# A helical minibinder against bovine adrenodoxin

The starting design is a 65-residue minibinder that lays two helices against bovine mitochondrial adrenodoxin, a small iron-sulfur electron carrier.

Target sequence: SSSEDKITVHFINRDGETLTTKGKIGDSLLDVVVQNNLDIDGFGACEGTLACSTCHLIFEQHIFEKLEAITDEENDMLDLAYGLTDRSRLGCQICLTKAMDNMTVRVPDAVSDARESIDMGMNSSKIE

Starting binder sequence: NIRKVKGYIIALDNPIKVVLNRIDIYKKEGSKYARYRIRKLRRILRMQLWFFYRKIYEYNILAAQ

Co-folded model of the target and the binder:
Amino acid sequence: SSSEDKITVHFINRDGETLTTKGKIGDSLLDVVVQNNLDIDGFGACEGTLACSTCHLIFEQHIFEKLEAITDEENDMLDLAYGLTDRSRLGCQICLTKAMDNMTVRVPDAVSDARESIDMGMNSSKIE
Amino acid sequence: NIRKVKGYIIALDNPIKVVLNRIDIYKKEGSKYARYRIRKLRRILRMQLWFFYRKIYEYNILAAQ
Repeated sequence: SSSEDKITVHFINRDGETLTTKGKIGDSLLDVVVQNNLDIDGFGACEGTLACSTCHLIFEQHIFEKLEAITDEENDMLDLAYGLTDRSRLGCQICLTKAMDNMTVRVPDAVSDARESIDMGMNSSKIE
Repeated sequence: NIRKVKGYIIALDNPIKVVLNRIDIYKKEGSKYARYRIRKLRRILRMQLWFFYRKIYEYNILAAQ
């Protein structure tokens, strides 16, 4: 657009497929996924209310370093996320800026490994 | 669509289990700080359960069609 109102974002899905779409500056990454109907299973299940970590995304280092400071509320929920990395944020809390044009974000792997569930302290069938 | 609703139900299962486990850990600790953290976690859990059961309700409606 003439106002540079939209930018391009690339999502690397769990299957390795790259989903490329446009989002309006100021929209969250959750808004981008929902509005463009991207096929990322289970993404944003709590609708951005910080009640889950299903909008967890992994950013490129140079983008991550310039993101707005994480709030205590986001950090508390992110700390509970599976597959946490040093470049992880919750996408519902990250709003698009012009500097993010053509950035790539990666969708973390789903929780499916029984050994990993045990490592998270879930070692009883009663927990399921 | 029913497949998308099912995906949300599946996606919420682990977050709920993680919160329940963290609450249990803090209950065993028993400190004033732990009680504070439990209150915050219970608020989160109530929201998680609301979404979880709402999605189950939506799934059941779609499955009955």

On the binder's first helix, Tyr8, Ala11, Leu12 and Pro15 cover target loop residues Gly42, Ala45 and Cys52, while Val18 and Arg22 reach target Leu80. On the second, Ile44, Met47 and Gln48 gather around target Ala51, and Phe51 rests on target Cys46, Glu47 and Thr49. Salt bridges join binder Arg22 to target Asp79, binder Arg37 and Lys40 to target Asp76, and binder Arg54 to target Glu47.

Every structure and change in binding described here is predicted, with nothing measured. Replacements are always in the binder, and each mutant is made from the running best and compared with it.

## Tyr8Ile + Gln48Tyr

The calculation strongly disfavors this mutant. Tyr8 normally covers target Gly42 and Ala45, and Gln48 hydrogen-bonds to the backbone of target Ala51. The mutant has no reliable placement. A bulky ring may fit poorly where the glutamine sits, but either replacement could be responsible.

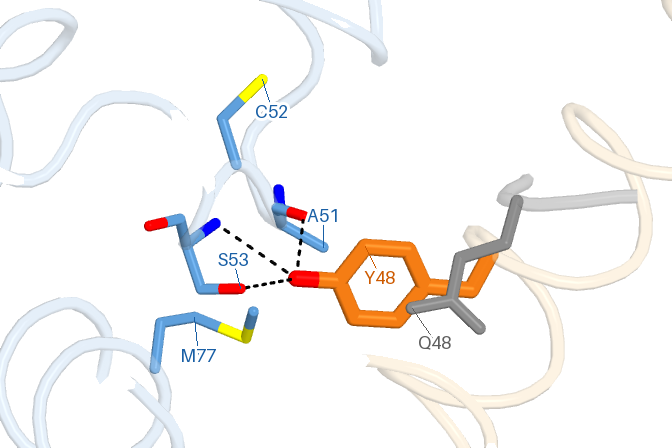
Gln48Tyr near target Ala51, Cys52, Ser53 and Met77, with the old side chain gray, the new one orange and target residues blue. Dashes in these pictures mark polar contacts in a single prediction; the text follows the consensus of the predictions, so the two can differ.

## Gly7Thr + Lys17Ile + Val19Met

These first-helix replacements are also strongly disfavored. Gly7 only grazes target Asp41 and Gly42, Val19 grazes target Leu80, and Lys17 has no lasting partner. Such sparse contacts do not explain why the mutant cannot be placed with confidence.

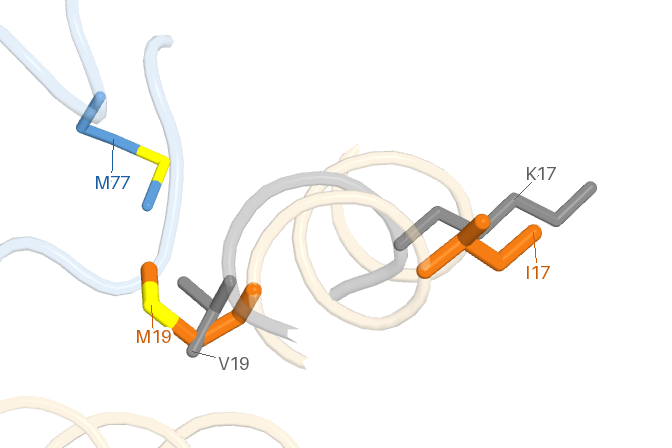
Lys17Ile and Val19Met with target Met77, the old binder overlaid on the new pose.

## Arg22Leu + Arg37Asn + Ile44Phe

This combination is heavily disfavored. It removes the charges that pair with target Asp79 and Asp76 and enlarges the side chain against target Ala51 and Met77. No dependable pose emerges, so lost charge pairing and crowding both remain possible causes.

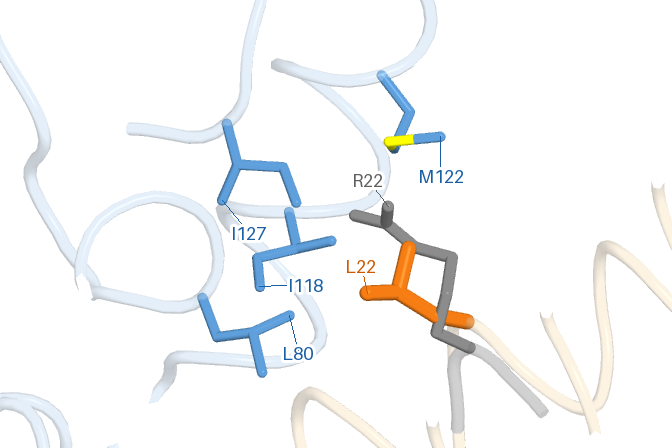
Arg22Leu with target Leu80, Ile118, Met122 and Ile127, the old binder overlaid on the new pose.

## Asn14Leu + Asn21Ser + Met47His

The calculation disfavors this mutant. His47 keeps methionine's contact with target Ala51 and adds a hydrogen bond to target Thr49. Position 14 moves from target Val111 to Ser112, and position 21 stays free. The whole binder shifts, separating its Tyr8 from target Gly42 and its Pro15 from target Cys52, which may outweigh the new bond.

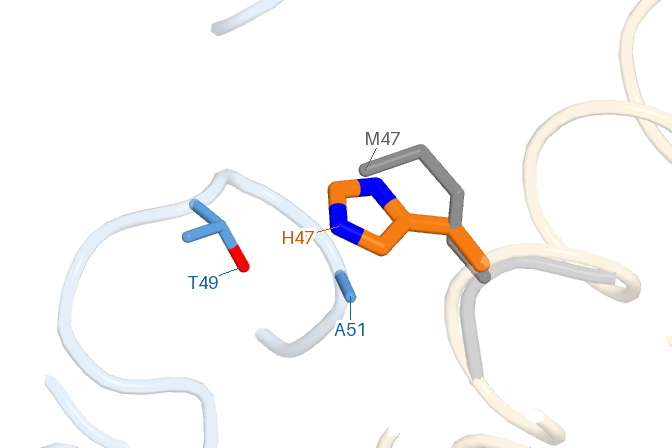
Met47His with target Thr49 and Ala51, the old binder overlaid on the new pose.

## Asn14Leu + Asp24Lys

This pair is disfavored too. Leu14 retains target Val111 and also reaches target Arg115 and Glu128, while position 24 remains unengaged. Binder Pro15 again leaves target Cys52, and Arg22 loses its bridge to target Asp79. Leu14 may draw the binder out of position, though it is never tested alone.

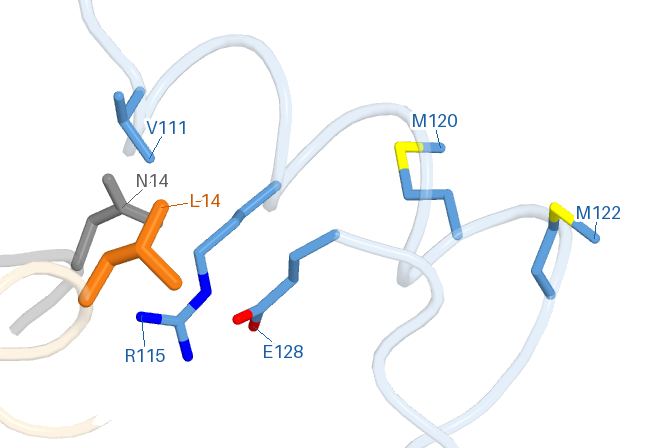
Asn14Leu among target Val111, Arg115, Met120, Met122 and Glu128.

## Lys17Tyr + Asn21Ser + Phe51Lys

The calculation disfavors this set by a wide margin. Of the original residues, only Phe51 has steady contacts, with target Cys46, Glu47 and Thr49. Trading its ring for a flexible, charged chain is a plausible cause, but the mutant's pose is too uncertain to confirm it.

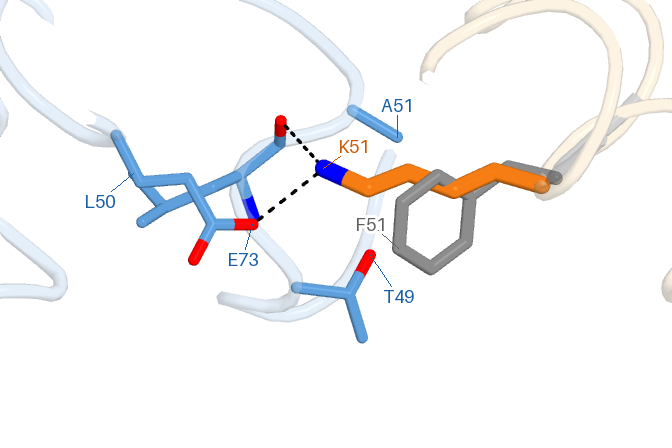
Phe51Lys with target Thr49, Leu50, Ala51 and Glu73, the old binder overlaid on the new pose.

## Tyr8Leu + Asn21Ile + Arg37Lys

This mutant is slightly disfavored. Leu8 still covers target Gly42 and Ala45, and Lys37 preserves the bridge to target Asp76. Ile21 finds target Ala114 and Ile118, where asparagine had no partner. The small cost may arise nearby, as binder Val18 leaves target Leu80 and the bridge from Arg22 to target Asp79 breaks.

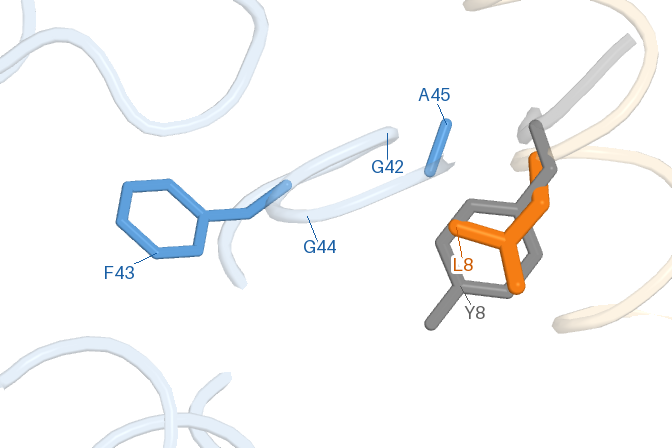
Tyr8Leu beside target Gly42, Phe43, Gly44 and Ala45.

## Tyr8Phe + Pro15Asp + Arg35Lys

The calculation strongly favors this mutant, which becomes the running best. Phe8 covers the same target residues as tyrosine, and position 35 stays out of contact. Asp15 keeps proline's contact with target Cys52 and adds hydrogen bonds to the backbone and side chain of target Ser53. A carboxylate suits these donors, and removing a mid-helix proline may also steady the helix. Pro15Asp is thus the likeliest contributor, although it is not isolated.

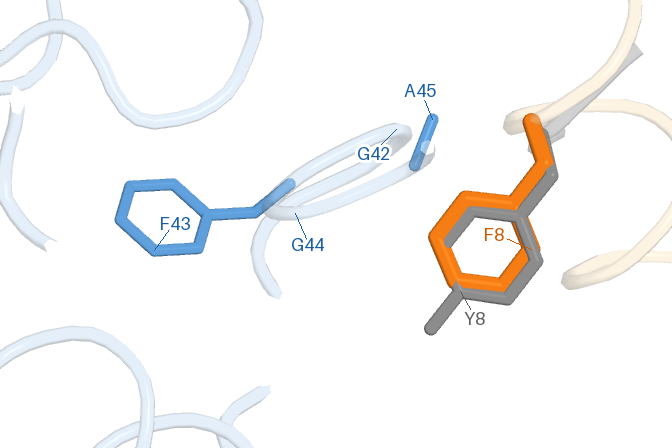
Tyr8Phe beside target Gly42, Phe43, Gly44 and Ala45.

## Phe8Lys + Asp15Glu + Met47Lys

This set is neither favored nor disfavored and is not kept. Glu15 preserves the hydrogen bonds to target Ser53 and extends to target Thr54. Lys8 still lies on target Gly42 and Ala45, and Lys47 on target Ala51, suggesting that lysine's hydrocarbon stem can stand in for a nonpolar side chain at these spots.

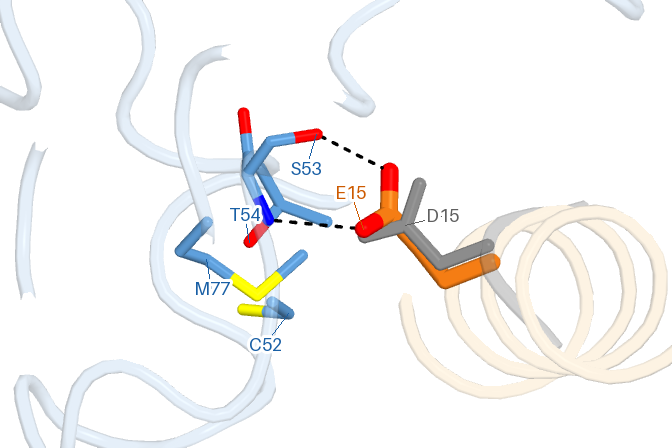
Asp15Glu with target Cys52, Ser53, Thr54 and Met77.

## Asp13Glu + Lys17Arg

The calculation sees little difference, so the running best stands. Both positions were unengaged and now reach the target's C-terminal stretch, with Glu13 hydrogen-bonding to the backbone of target Ser124 and Arg17 to target Asn123. Binder Lys4 loses its bond to target Asn37. The added contacts bring no net gain in predicted binding.

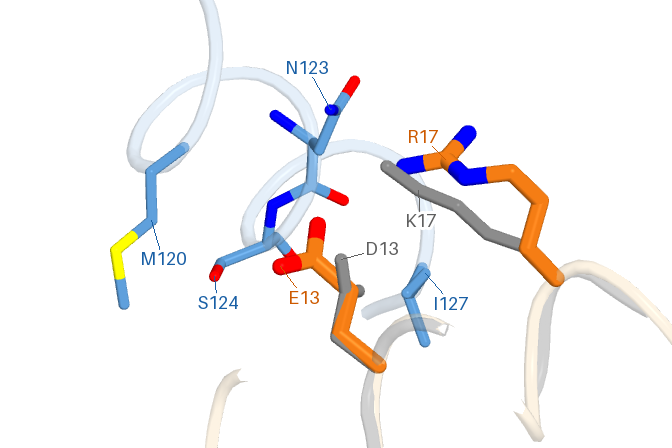
Asp13Glu and Lys17Arg with target Met120, Asn123, Ser124 and Ile127, the old binder overlaid on the new pose.

## Phe8His + Asp13Glu

This pair is slightly favored and is carried forward. His8 keeps a ring over target Gly42 and Ala45 and adds a hydrogen bond to the backbone of target Phe43, which phenylalanine's side chain cannot make. Position 13 has no steady partner before or after. The new bond may help, as may the contacts binder Phe51 gains with target Thr49 and Ala51.

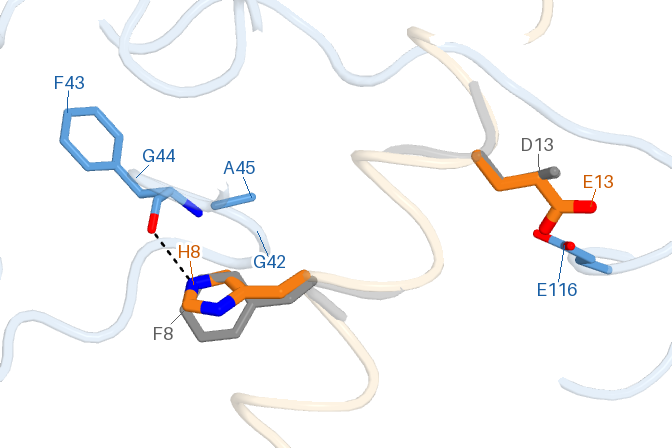
Phe8His and Asp13Glu with target Gly42 through Ala45 and Glu116.

## Asp24Glu + Lys27Glu

Predicted binding is essentially unchanged, and the pair is left behind. Neither position engages the target before or after, which may be why even a charge reversal at 27 is tolerated. Elsewhere the binder trades some loop contacts for others near the target's C terminus.

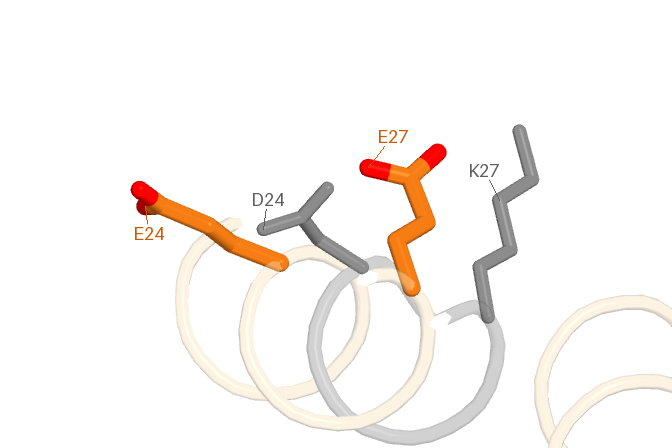
Asp24Glu and Lys27Glu, with no target residue near enough to draw.

## His8Ala + Glu13Asn + Lys55Val

The calculation strongly disfavors this mutant. Ala8 scarcely reaches target Gly42 and Ala45 and loses the bond to target Phe43. Asn13 remains free, and Val55 gives up lysine's faint contact with target Ala45 and Glu47. Binder Ala11 also leaves target Gly42, and Asp15 leaves target Cys52. Too small a side chain at 8 may loosen the fit along this loop, though the other replacements could contribute.

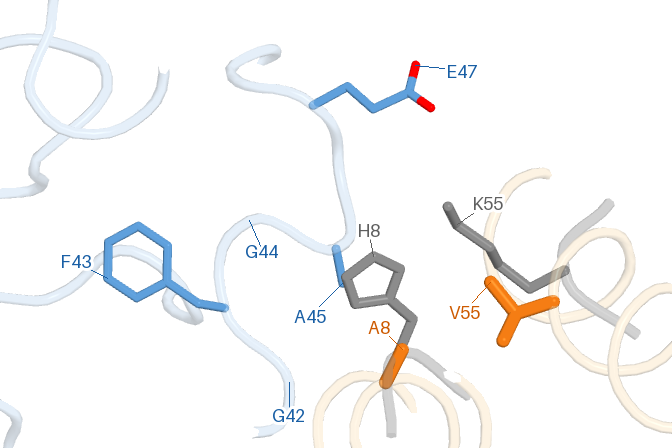
His8Ala and Lys55Val with target Gly42 through Ala45 and Glu47.

## Lys17Arg + Phe52Tyr

This mutant comes out about level with the running best and is not adopted. Both replacements are conservative, and neither position holds the target in either form. A new salt bridge from binder Arg43 to target Glu73 brings no evident benefit.

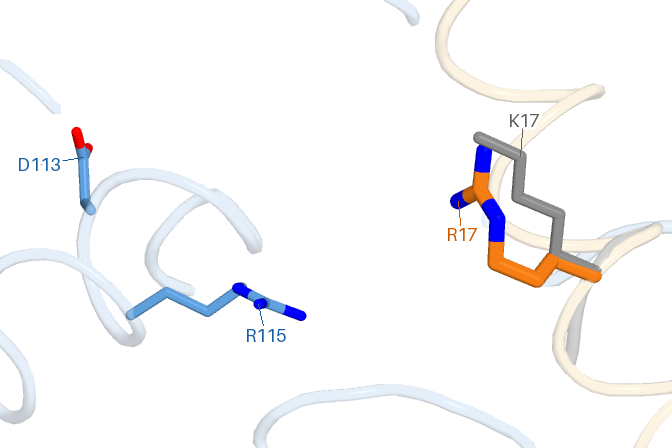
Lys17Arg near target Asp113 and Arg115.

## Gly7Asn + Val19Tyr

The pair is disfavored by the calculation. Both positions go from marginal to definite contact: Asn7 hydrogen-bonds to target Asp41, and Tyr19 lies against target Met77 and Leu80. However, binder Ala11, Val18 and Arg22 lose their respective interactions with target Gly42, Leu80 and Asp79. The larger side chains may prop the first helix away from its seat.

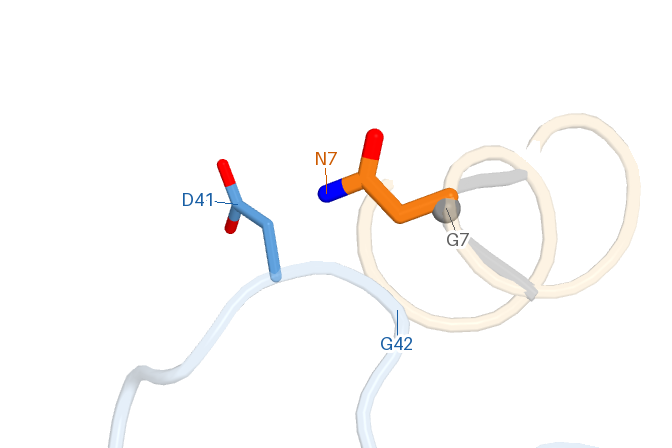
Gly7Asn beside target Asp41 and Gly42.

## Gly7Asn + Asp15Phe + Phe51Ile

This mutant is heavily disfavored. Phe15 touches target Cys52, Ser53 and Thr54 but cannot reproduce aspartate's hydrogen bonds. Ile51 keeps target Cys46 and Thr49 while losing target Glu47 and Ala51, and Asn7, like glycine, makes only glancing contact. Lost polar pairing at 15 and reduced coverage at 51 are both reasonable explanations.

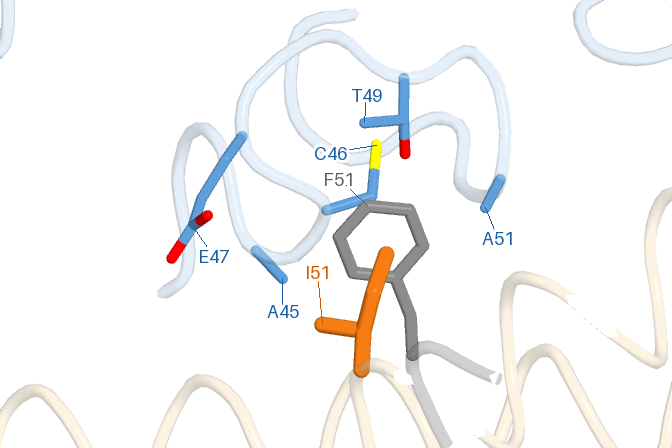
Phe51Ile with target Ala45, Cys46, Glu47, Thr49 and Ala51.

## His8Tyr + Lys17Glu + Trp50Tyr

The calculation has no clear preference, and the running best is retained. Tyr8 covers target Gly42 and Ala45 without histidine's bond to target Phe43, while positions 17 and 50 remain unengaged. This suggests that filling the space at 8 matters more than making that bond.

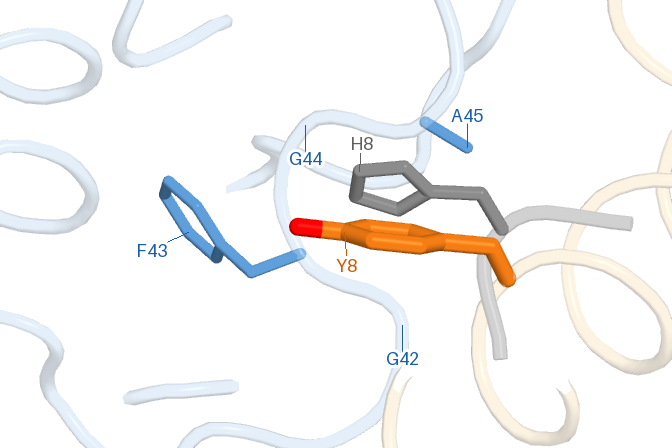
His8Tyr beside target Gly42, Phe43, Gly44 and Ala45.

## Asp15Glu + Asp24Glu + Ile44Thr

The calculation slightly favors this mutant, and its replacements are kept. The longer Glu15 maintains the hydrogen bonds to target Ser53 and now lies along target Cys52, Ser53 and Thr54. Thr44 settles against target Ala51 and Met77, which isoleucine only brushes in the preceding running best. Position 24 stays free. Since Glu15 also appears in an earlier neutral mutant, the gain cannot be assigned to it alone.

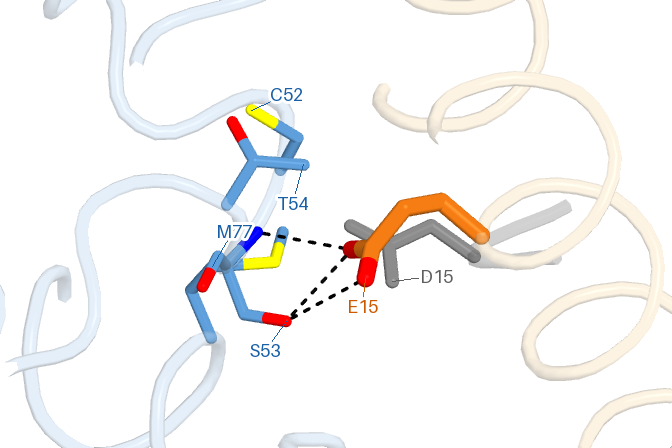
Asp15Glu with target Cys52, Ser53, Thr54 and Met77.

## Tyr8His + Asp13Glu + Pro15Glu + Asp24Glu + Arg35Lys + Ile44Thr

These accumulated replacements give the best design overall, strongly favored over the start and with a confidently predicted interface.

Final binder sequence: NIRKVKGHIIALENEIKVVLNRIEIYKKEGSKYAKYRIRKLRRTLRMQLWFFYRKIYEYNILAAQ

In this model, target Arg115 forms a salt bridge with binder Glu13 and a hydrogen bond with binder Asn14, although the like charge of binder Lys17 sits close by.

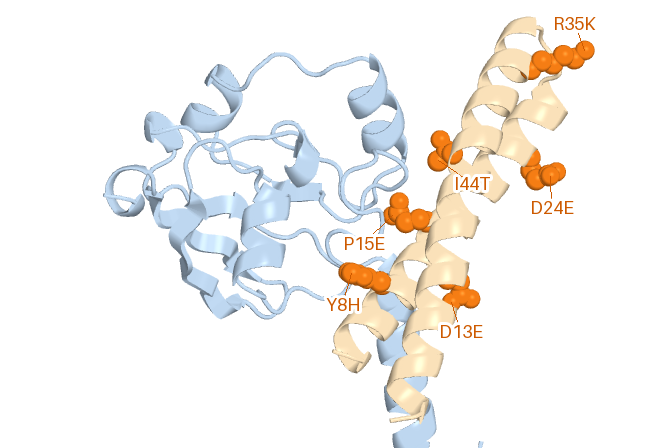
The final complex, with the target pale blue, the binder pale orange and side chains that differ from the start shown as orange spheres.

## What adrenodoxin wants from a binder

The predictions favor a binder seated closely on the target loop from Gly42 to Thr54. Because every mutant combines replacements, preferences at single positions are inferences. The clearest is for Asp or Glu at binder position 15, accepting hydrogen bonds from target Ser53. Position 8 appears to need enough length to cover target Gly42 and Ala45, as His, Phe, Tyr and Lys all do.

On the second helix, favored designs keep Gln48 bonded to the backbone of target Ala51, Phe51 over target Cys46 and Glu47, and a compact Thr or Ile at 44. They also meet target Asp79, Asp76 and Glu47 with positive side chains at binder positions 22, 37, 40 and 54, and keep the nonpolar Val18 on target Leu80.

The predictions disfavor combinations that shrink position 8 to alanine, put phenylalanine at 15 or leucine at 14, replace Gln48 or Phe51, remove the charges at 22 and 37, or enlarge positions 7 and 19 together. Extra contacts with the target's C-terminal stretch offer no consistent predicted gain, so they are a poor trade for the hold on the loop and the acidic helix.